Designing a Minibinder for a Marinimicrobia Cupin

The target is a cupin type-2 domain-containing protein from a Marinimicrobia bacterium, possibly just one domain of it.

Target sequence: MPGYKKTNLDLENPPNWLTFLKDKIGLSAMGLTVTRLPAGKGYTFMHQHKEQEEVYMVINGNGIIHIDGEDIPISKGDFINVYPQSKRALKADEDSDLIFICAGAIKSNKYSNKQSSRALIDDGIPDFDNLPPWYRGSEKIMELNKRLKNERKEKKKK

Starting binder: GLTAAERRLRDFERNFRDFRRLARRLRKEYGPDDEELRDQIEFIESMFRGMEFLLKEDVRRSR

Structure prediction before any mutation:
């Protein structure tokens, strides 16, 4: 078994939305995704994380990251570290897709003996009631998020 | 042919299927009762369903 796994993604034109590298390169200690947000689209709800810290690395395009009530413009070459408790969402500008890499990990100084489901995929916590500003007032997105919230509530009862 | 909106949705659907494959493998590895894994999979599914809604709306408008 070689000591590495390699893959290639066309970062000029990656697949739309979230591409997880976990299985593609056998990640065991960190999360890594390549995200393509189509022009004018954004996340449909705000979210934070239980423990995972994330760095967003903008590869191409322009957009906004909304963090704790602040809109921060982002463009190619930006690196943005977001601490777990900060609520965030991202949006592509109207004129181009936004392409970024997101790397996530839990603080390295305190490893548990437990095989950690904490590092399995993503420990994000959705805030379905908190629409990002680019969908503020959208009845359709509010209704979608209400359905997602109810489905999550029902699954926890089982 | 397909419209640009339809192509974006199809491309997105490939990634959603890839995620479902990853989720299924992890459920087999950790078992169906791992609460942390369930929460993590549901969070990502919610992100996919948000974008799915947006892209399907584009397809409806393109008709």
């Amino acid at each position: 078994m070689p000591g590495y796994k390699k893959t290639n993604l066309d970062l000029e034109n990656p697949p739309n939305w979230l591409t997880f590298l976990k299985d593609k390169i056998g990640l065991s200690a960190m999360g890594l995704t390549v995200t393509r947000l189509p022009a004018g689209k954004g996340y449909t709800f705000m979210h934070q994380h239980k423990e995972q810290e994330e760095v967003y690395m903008v590869i191409n395009g322009n957009g906004i990251i909304h963090i704790d009530g602040e809109d921060i413009p982002i463009s190619k070459g930006d690196f943005i570290n977001v601490y777990p408790q900060s609520k965030r969402a991202l949006k592509a500008d109207e004129d181009s897709d936004l392409i970024f890499i997101c790397a996530g990990a839990i603080k390295s100084n305190k490893y548990s003996n437990k095989q950690s489901s904490r590092a399995l995929i993503d420990d994000g916590i959705p805030d379905f009631d908190n629409l990002p500003p680019w969908y503020r007032g959208s009845e359709k997105i509010m209704e979608l998020n209400k359905r997602l919230k109810n489905e999550r509530k029902e699954k926890k009862k089982k | 042919g397909l419209t640009a909106a339809e192509r974006r949705l199809r491309d997105f659907e490939r990634n959603f299927r890839d995620f479902r494959r990853l989720a299924r493998r992890l459920r087999k590895e950790y078992g169906p009762d791992d609460e942390e894994l369930r929460d993590q999979i549901e969070f990502i599914e919610s992100m996919f369903r948000g974008m799915e809604f947006l892209l399907k709306e584009d397809v409806r408008r393109s008709r």

All structures and binding effects here are computed predictions, not experimental findings.

The site combines a hydrophobic surface, including the target's Trp17, Phe20, Phe45 and Ile121, with a loop around Asp122 and a charged helix bearing Arg152 and Lys155. The 63-residue binder meets it with two helices. Each trial edits the current lead, initially the starting binder.

What happens if we change Gln40 to Asp in the binder's second helix?

Prediction: The design ranks far lower. Gln40 hydrogen-bonds to the target's backbone at Ile121 and Asp122. The shorter Asp loses those bonds and brings negative charge beside the target's Asp122 and Asp123, which probably outweighs its new salt bridge to Lys50.

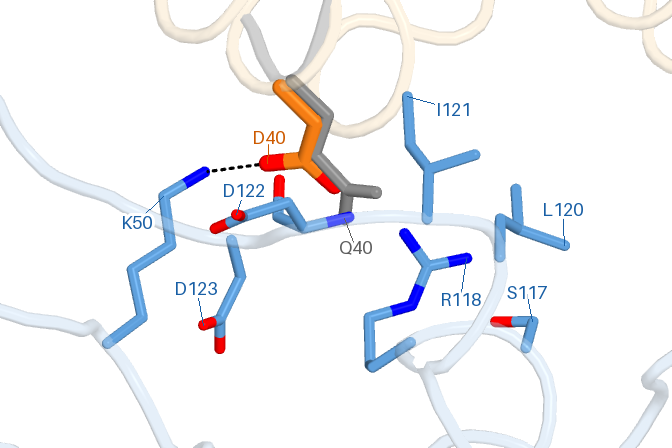
Gln40 to Asp, with the old side chain gray, the new one orange, and target residues including Lys50, Ile121 and Asp122 blue. These views use one predicted model apiece and draw its polar contacts as dashes; a bond that most other predictions lack is treated as absent in the text.

What about Ser46 to Ile, midway along that helix?

Prediction: Predicted affinity falls sharply. Both side chains touch the target's Phe45 and Phe128, so the added bulk finds no new partner. A branched side chain may fit poorly here.

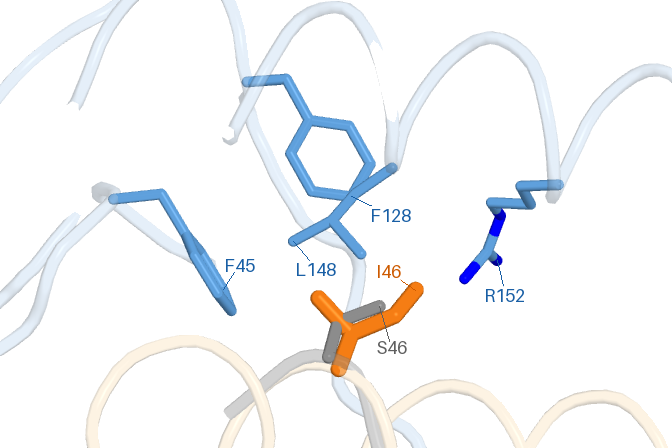
Ser46 to Ile beside the target's Phe45 and Phe128.

How does Asp34 to Ser fare, in the binder's connecting loop?

Prediction: Predicted binding is reduced. Neither residue consistently contacts the target, but the binder's Glu36 loses its salt bridge to the target's Arg118, suggesting an indirect cost.

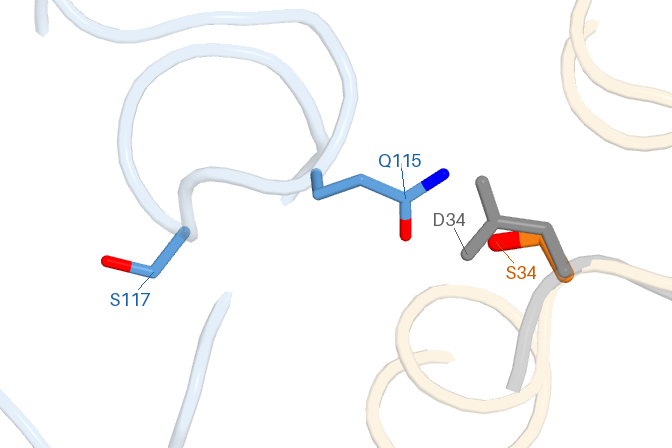
Asp34 to Ser with the target's Gln115 and Ser117.

What follows from Phe48 to Leu in the second helix?

Prediction: The edit is predicted to be harmful. Phe48 lies against the target's Trp17, Leu18 and Phe20, whereas Leu reaches only Trp17. The binder's Met47 also loses a backbone hydrogen bond to that tryptophan, so the local fit may shift.

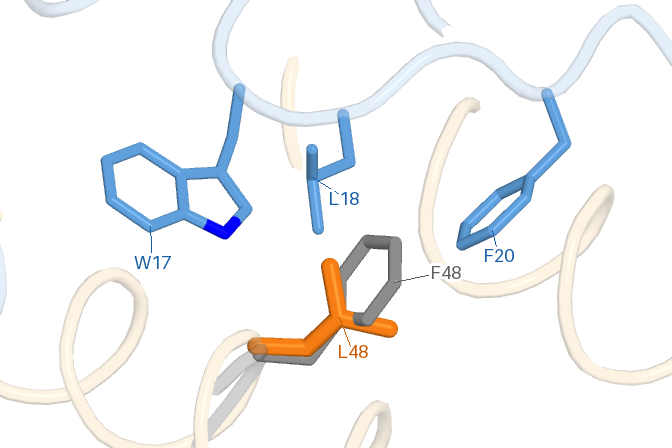
Phe48 to Leu near the target's Trp17, Leu18 and Phe20.

And Phe12 to Ile, in the first helix?

Prediction: Predicted binding is about the same. Ile preserves the contact with the target's Trp17 and adds Asn16, so an aromatic ring seems unnecessary here.

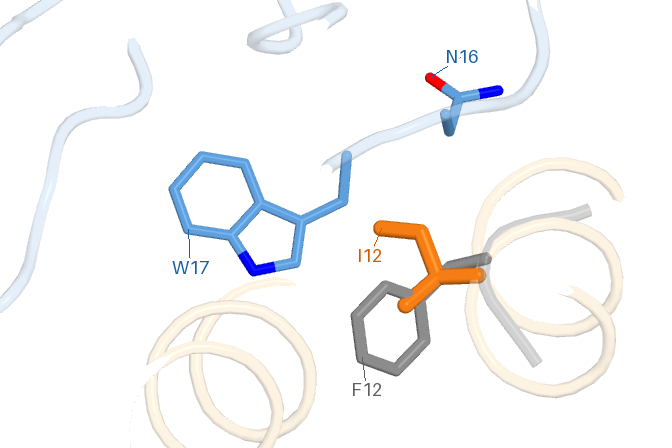
Phe12 to Ile beside the target's Asn16 and Trp17.

What would you expect from Leu22 to Ser, farther along the first helix?

Prediction: The edit is predicted to be harmless, though it earns no place in the current lead. Hydrophobic contact with the target's Phe20 gives way to a hydrogen bond with its Asp23, plausibly an even trade.

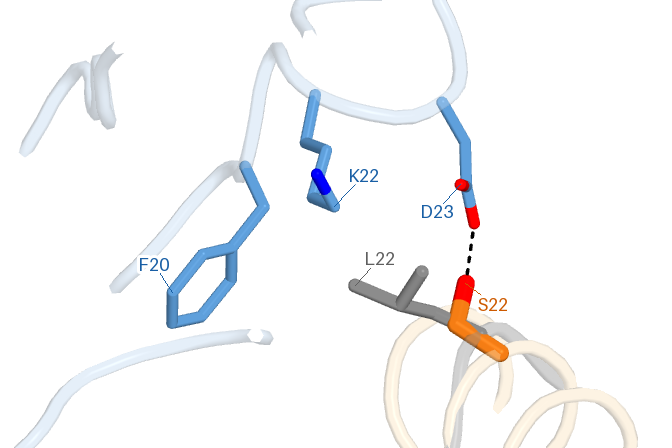
Leu22 to Ser with the target's Phe20 and Asp23.

How about Leu26 to Lys, one turn later?

Prediction: The design ranks higher and becomes the current lead. Leu26 touches the target's Lys22 and Ile121; Lys keeps only Ile121, which the binder's Ile41 now also meets. Lysine's hydrocarbon stem can pack while its charged tip faces water, but the contacts do not clearly explain the gain.

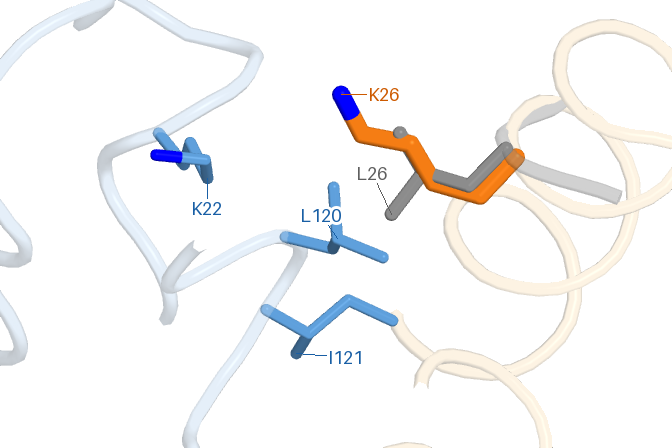
Leu26 to Lys near the target's Lys22, Leu120 and Ile121.

With Lys26 retained, what does Glu42 to Ile do in the second helix?

Prediction: The predicted effect is strongly negative. Glu42 rests against the target's Lys155, and Ile touches Arg152 as well, but offers neither a complementary charge. The binder's Asp34 and Glu36 also lose the salt bridges they make to the target's Arg118 in the current lead. Both changes may contribute.

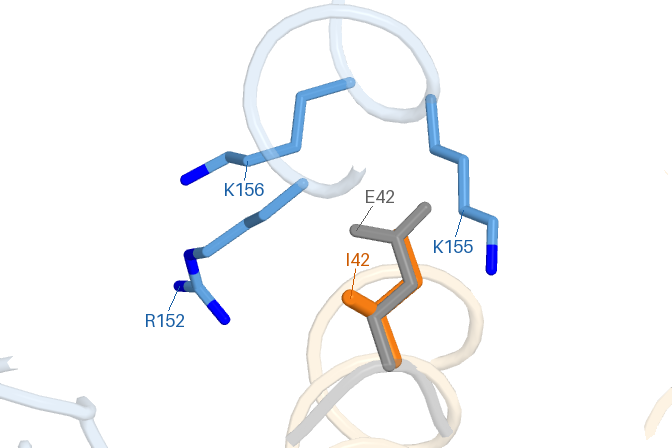
Glu42 to Ile beside the target's Arg152, Lys155 and Lys156.

Returning to an earlier position, what about Phe48 to Glu?

Prediction: Predicted binding is essentially unchanged. In the current lead, Phe48 contacts the target's Trp17 and Leu18, which Glu merely grazes. The contacts do not explain why Glu is tolerated when Leu is not, and the two edits start from different designs.

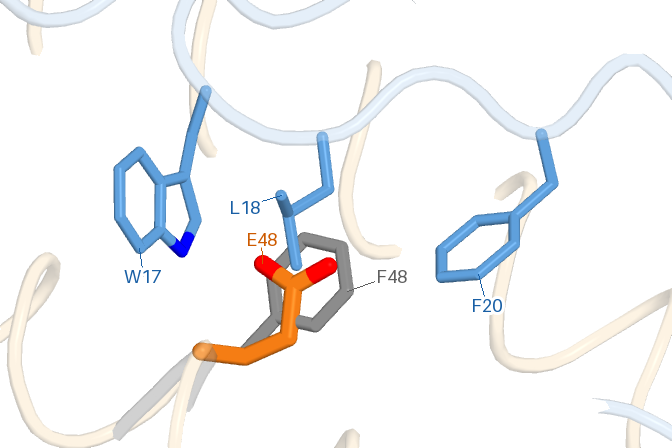
Phe48 to Glu with the target's Trp17, Leu18 and Phe20.

What if we change Glu42 to Phe?

Prediction: Predicted affinity falls. The ring reaches beyond the target's Lys155 to Phe128, Leu148, Glu151 and Arg152. Broader contact apparently cannot replace a negative charge beside these basic residues.

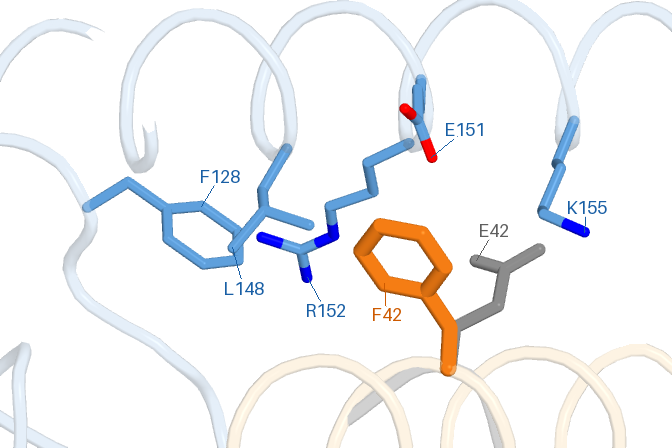
Glu42 to Phe among the target's Phe128, Leu148, Arg152 and Lys155.

And what if we change Glu42 to Asp?

Prediction: Predicted affinity rises, and Asp42 joins Lys26 in the current lead. Where Glu simply touches the target's Lys155, Asp forms salt bridges with both Arg152 and Lys155. The shorter side chain seems to position the same charge better.

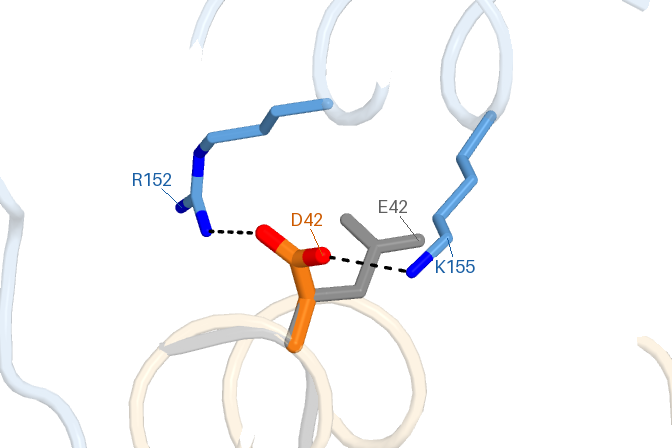
Glu42 to Asp beside the target's Arg152 and Lys155.

One turn away, how does Ser46 to Glu fare?

Prediction: The design ranks lower. Glu keeps serine's contacts with the target's Phe45 and Phe128, adding Leu148 and a salt bridge to Arg152. However, the binder's Arg38 and Asp39 lose contacts with the target's charged helix. As with Ile, a larger residue may disturb the fit.

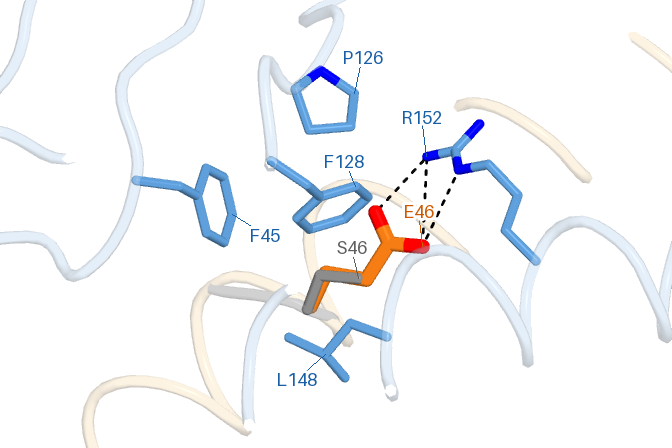
Ser46 to Glu with the target's Phe45, Phe128, Leu148 and Arg152.

What comes of Leu55 to Phe, late in the second helix?

Prediction: Predicted binding is greatly reduced. Leu only brushes the target's Pro38 and Lys41, while Phe settles against both and Asn16. Far away, the binder's Glu36 and Gln40 lose hydrogen bonds to the target's Arg118 backbone, perhaps because the ring shifts the helix.

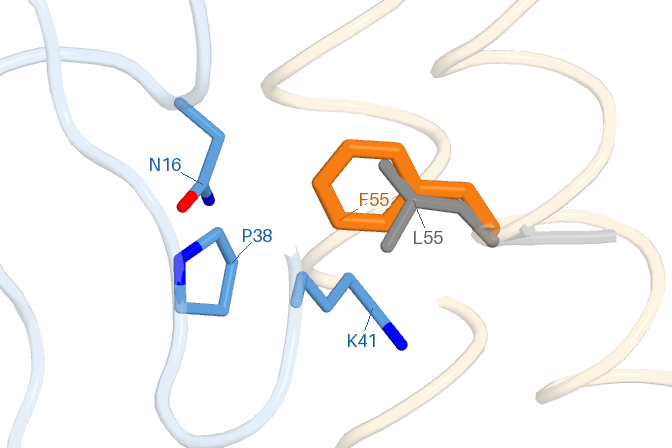
Leu55 to Phe near the target's Asn16, Pro38 and Lys41.

What about Met51 to Gln, a turn earlier?

Prediction: The predicted effect is neutral. Met touches the target's Trp17, Pro38 and Lys41. Gln retains only Trp17, but a new hydrogen bond to the target's Gly42 backbone may compensate.

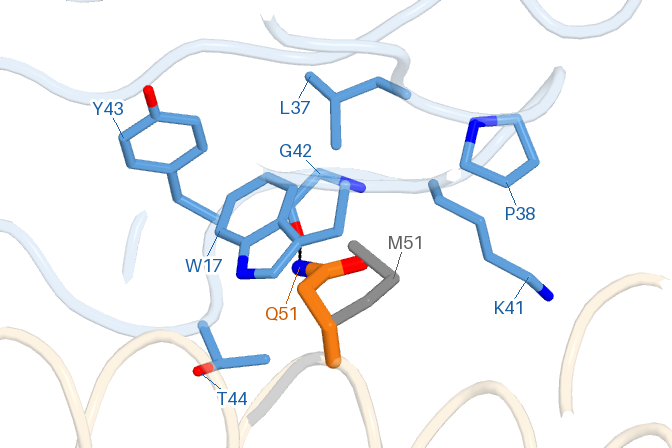
Met51 to Gln among the target's Trp17, Pro38, Lys41 and Gly42.

Back in the first helix, what does Arg14 to Phe do?

Prediction: The design ranks about the same. Arg scarcely reaches the target's Pro15, and Phe finds no lasting partner, as expected for a peripheral position.

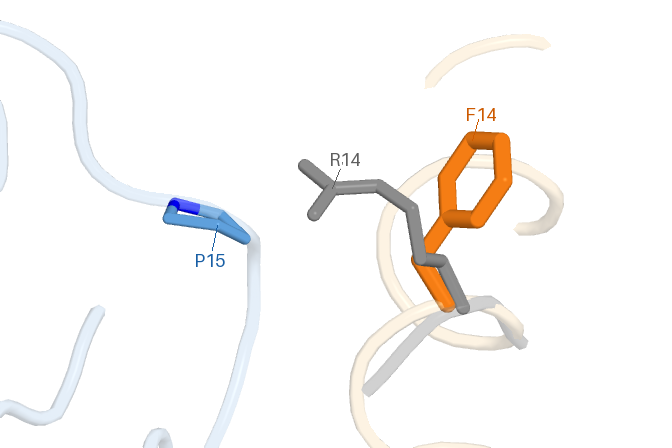
Arg14 to Phe with the target's Pro15.

How does Glu57 to Met fare, near the binder's C-terminus?

Prediction: Predicted affinity holds roughly steady. The salt bridge to the target's Lys140 disappears and Met supplies no replacement, suggesting that this charge pair contributes little.

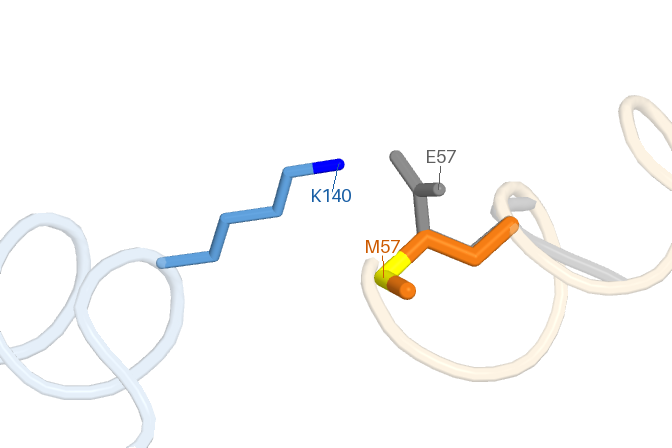
Glu57 to Met with the target's Lys140.

What would you expect from Gly50 to Lys in the second helix?

Prediction: The edit is predicted to be very harmful. Gly lightly touches the target's Thr44 and Leu144, whereas Lys meets Trp17, Tyr43, Thr44 and Phe45. The binder's Asp42 loses its salt bridge to the target's Arg152. The long, charged side chain probably crowds a close approach.

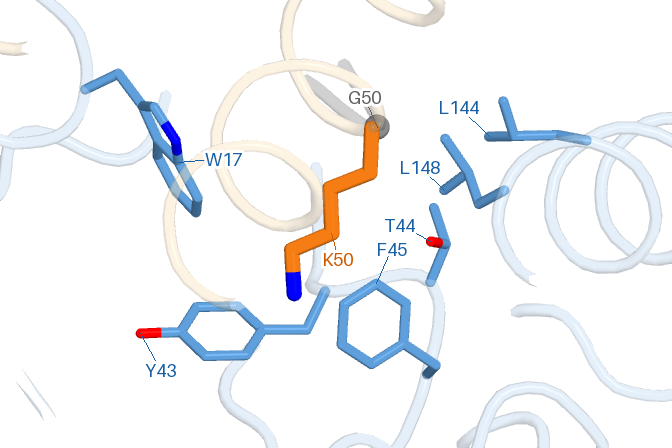
Gly50 to Lys among the target's Trp17, Tyr43, Thr44 and Phe45.

What happens with Phe43 to Gln, in the same helix?

Prediction: The predicted effect is negative. Phe43 spans the target's Phe45, His47, Asp122, Gly124, Ile125 and Pro126. Gln keeps only Gly124 and Pro126, likely leaving this pocket underfilled.

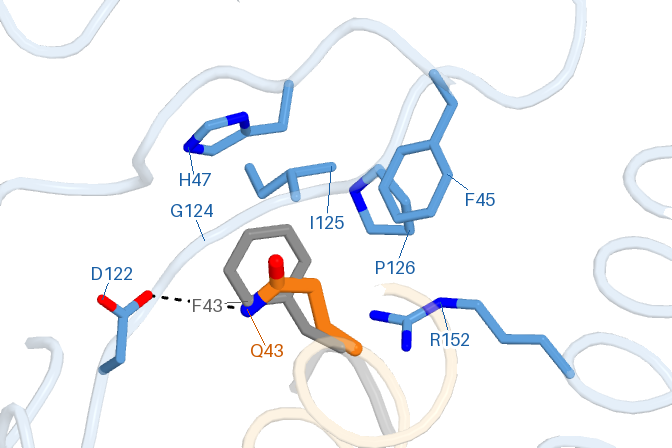
Phe43 to Gln with the target's Phe45, His47, Gly124 and Pro126.

The best design overall carries just Leu26 to Lys and Glu42 to Asp. It ranks higher than the start, and its interface is predicted with confidence.

Final binder: GLTAAERRLRDFERNFRDFRRLARRKRKEYGPDDEELRDQIDFIESMFRGMEFLLKEDVRRSR

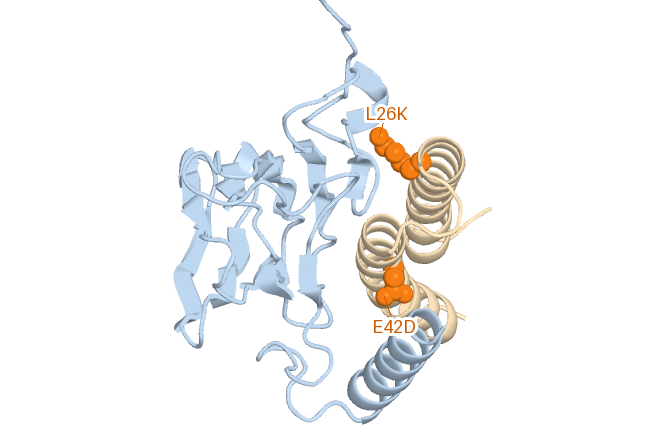
The final complex, with the target pale blue, the binder pale orange, and the changed side chains, Lys26 and Asp42, as orange spheres.

So what does this target want from a binder? The predictions favor a second helix with Gln at 40 to hydrogen-bond to the target's loop backbone, a short acid at 42 facing its Arg152 and Lys155, and an aromatic ring at 43 against its Phe45 and His47. Elsewhere on the binder, they prefer Lys to Leu at 26 and Asp to Ser at 34. Positions 12, 14, 22, 51 and 57 tolerate the edits tried, while 48 gives mixed evidence.

The predictions also favor keeping the binder's Ser46 and Gly50 small, and avoiding Asp at 40, hydrophobic residues at 42 and a bulky ring at 55. On this surface, a larger side chain often touches more of the target yet lowers predicted affinity.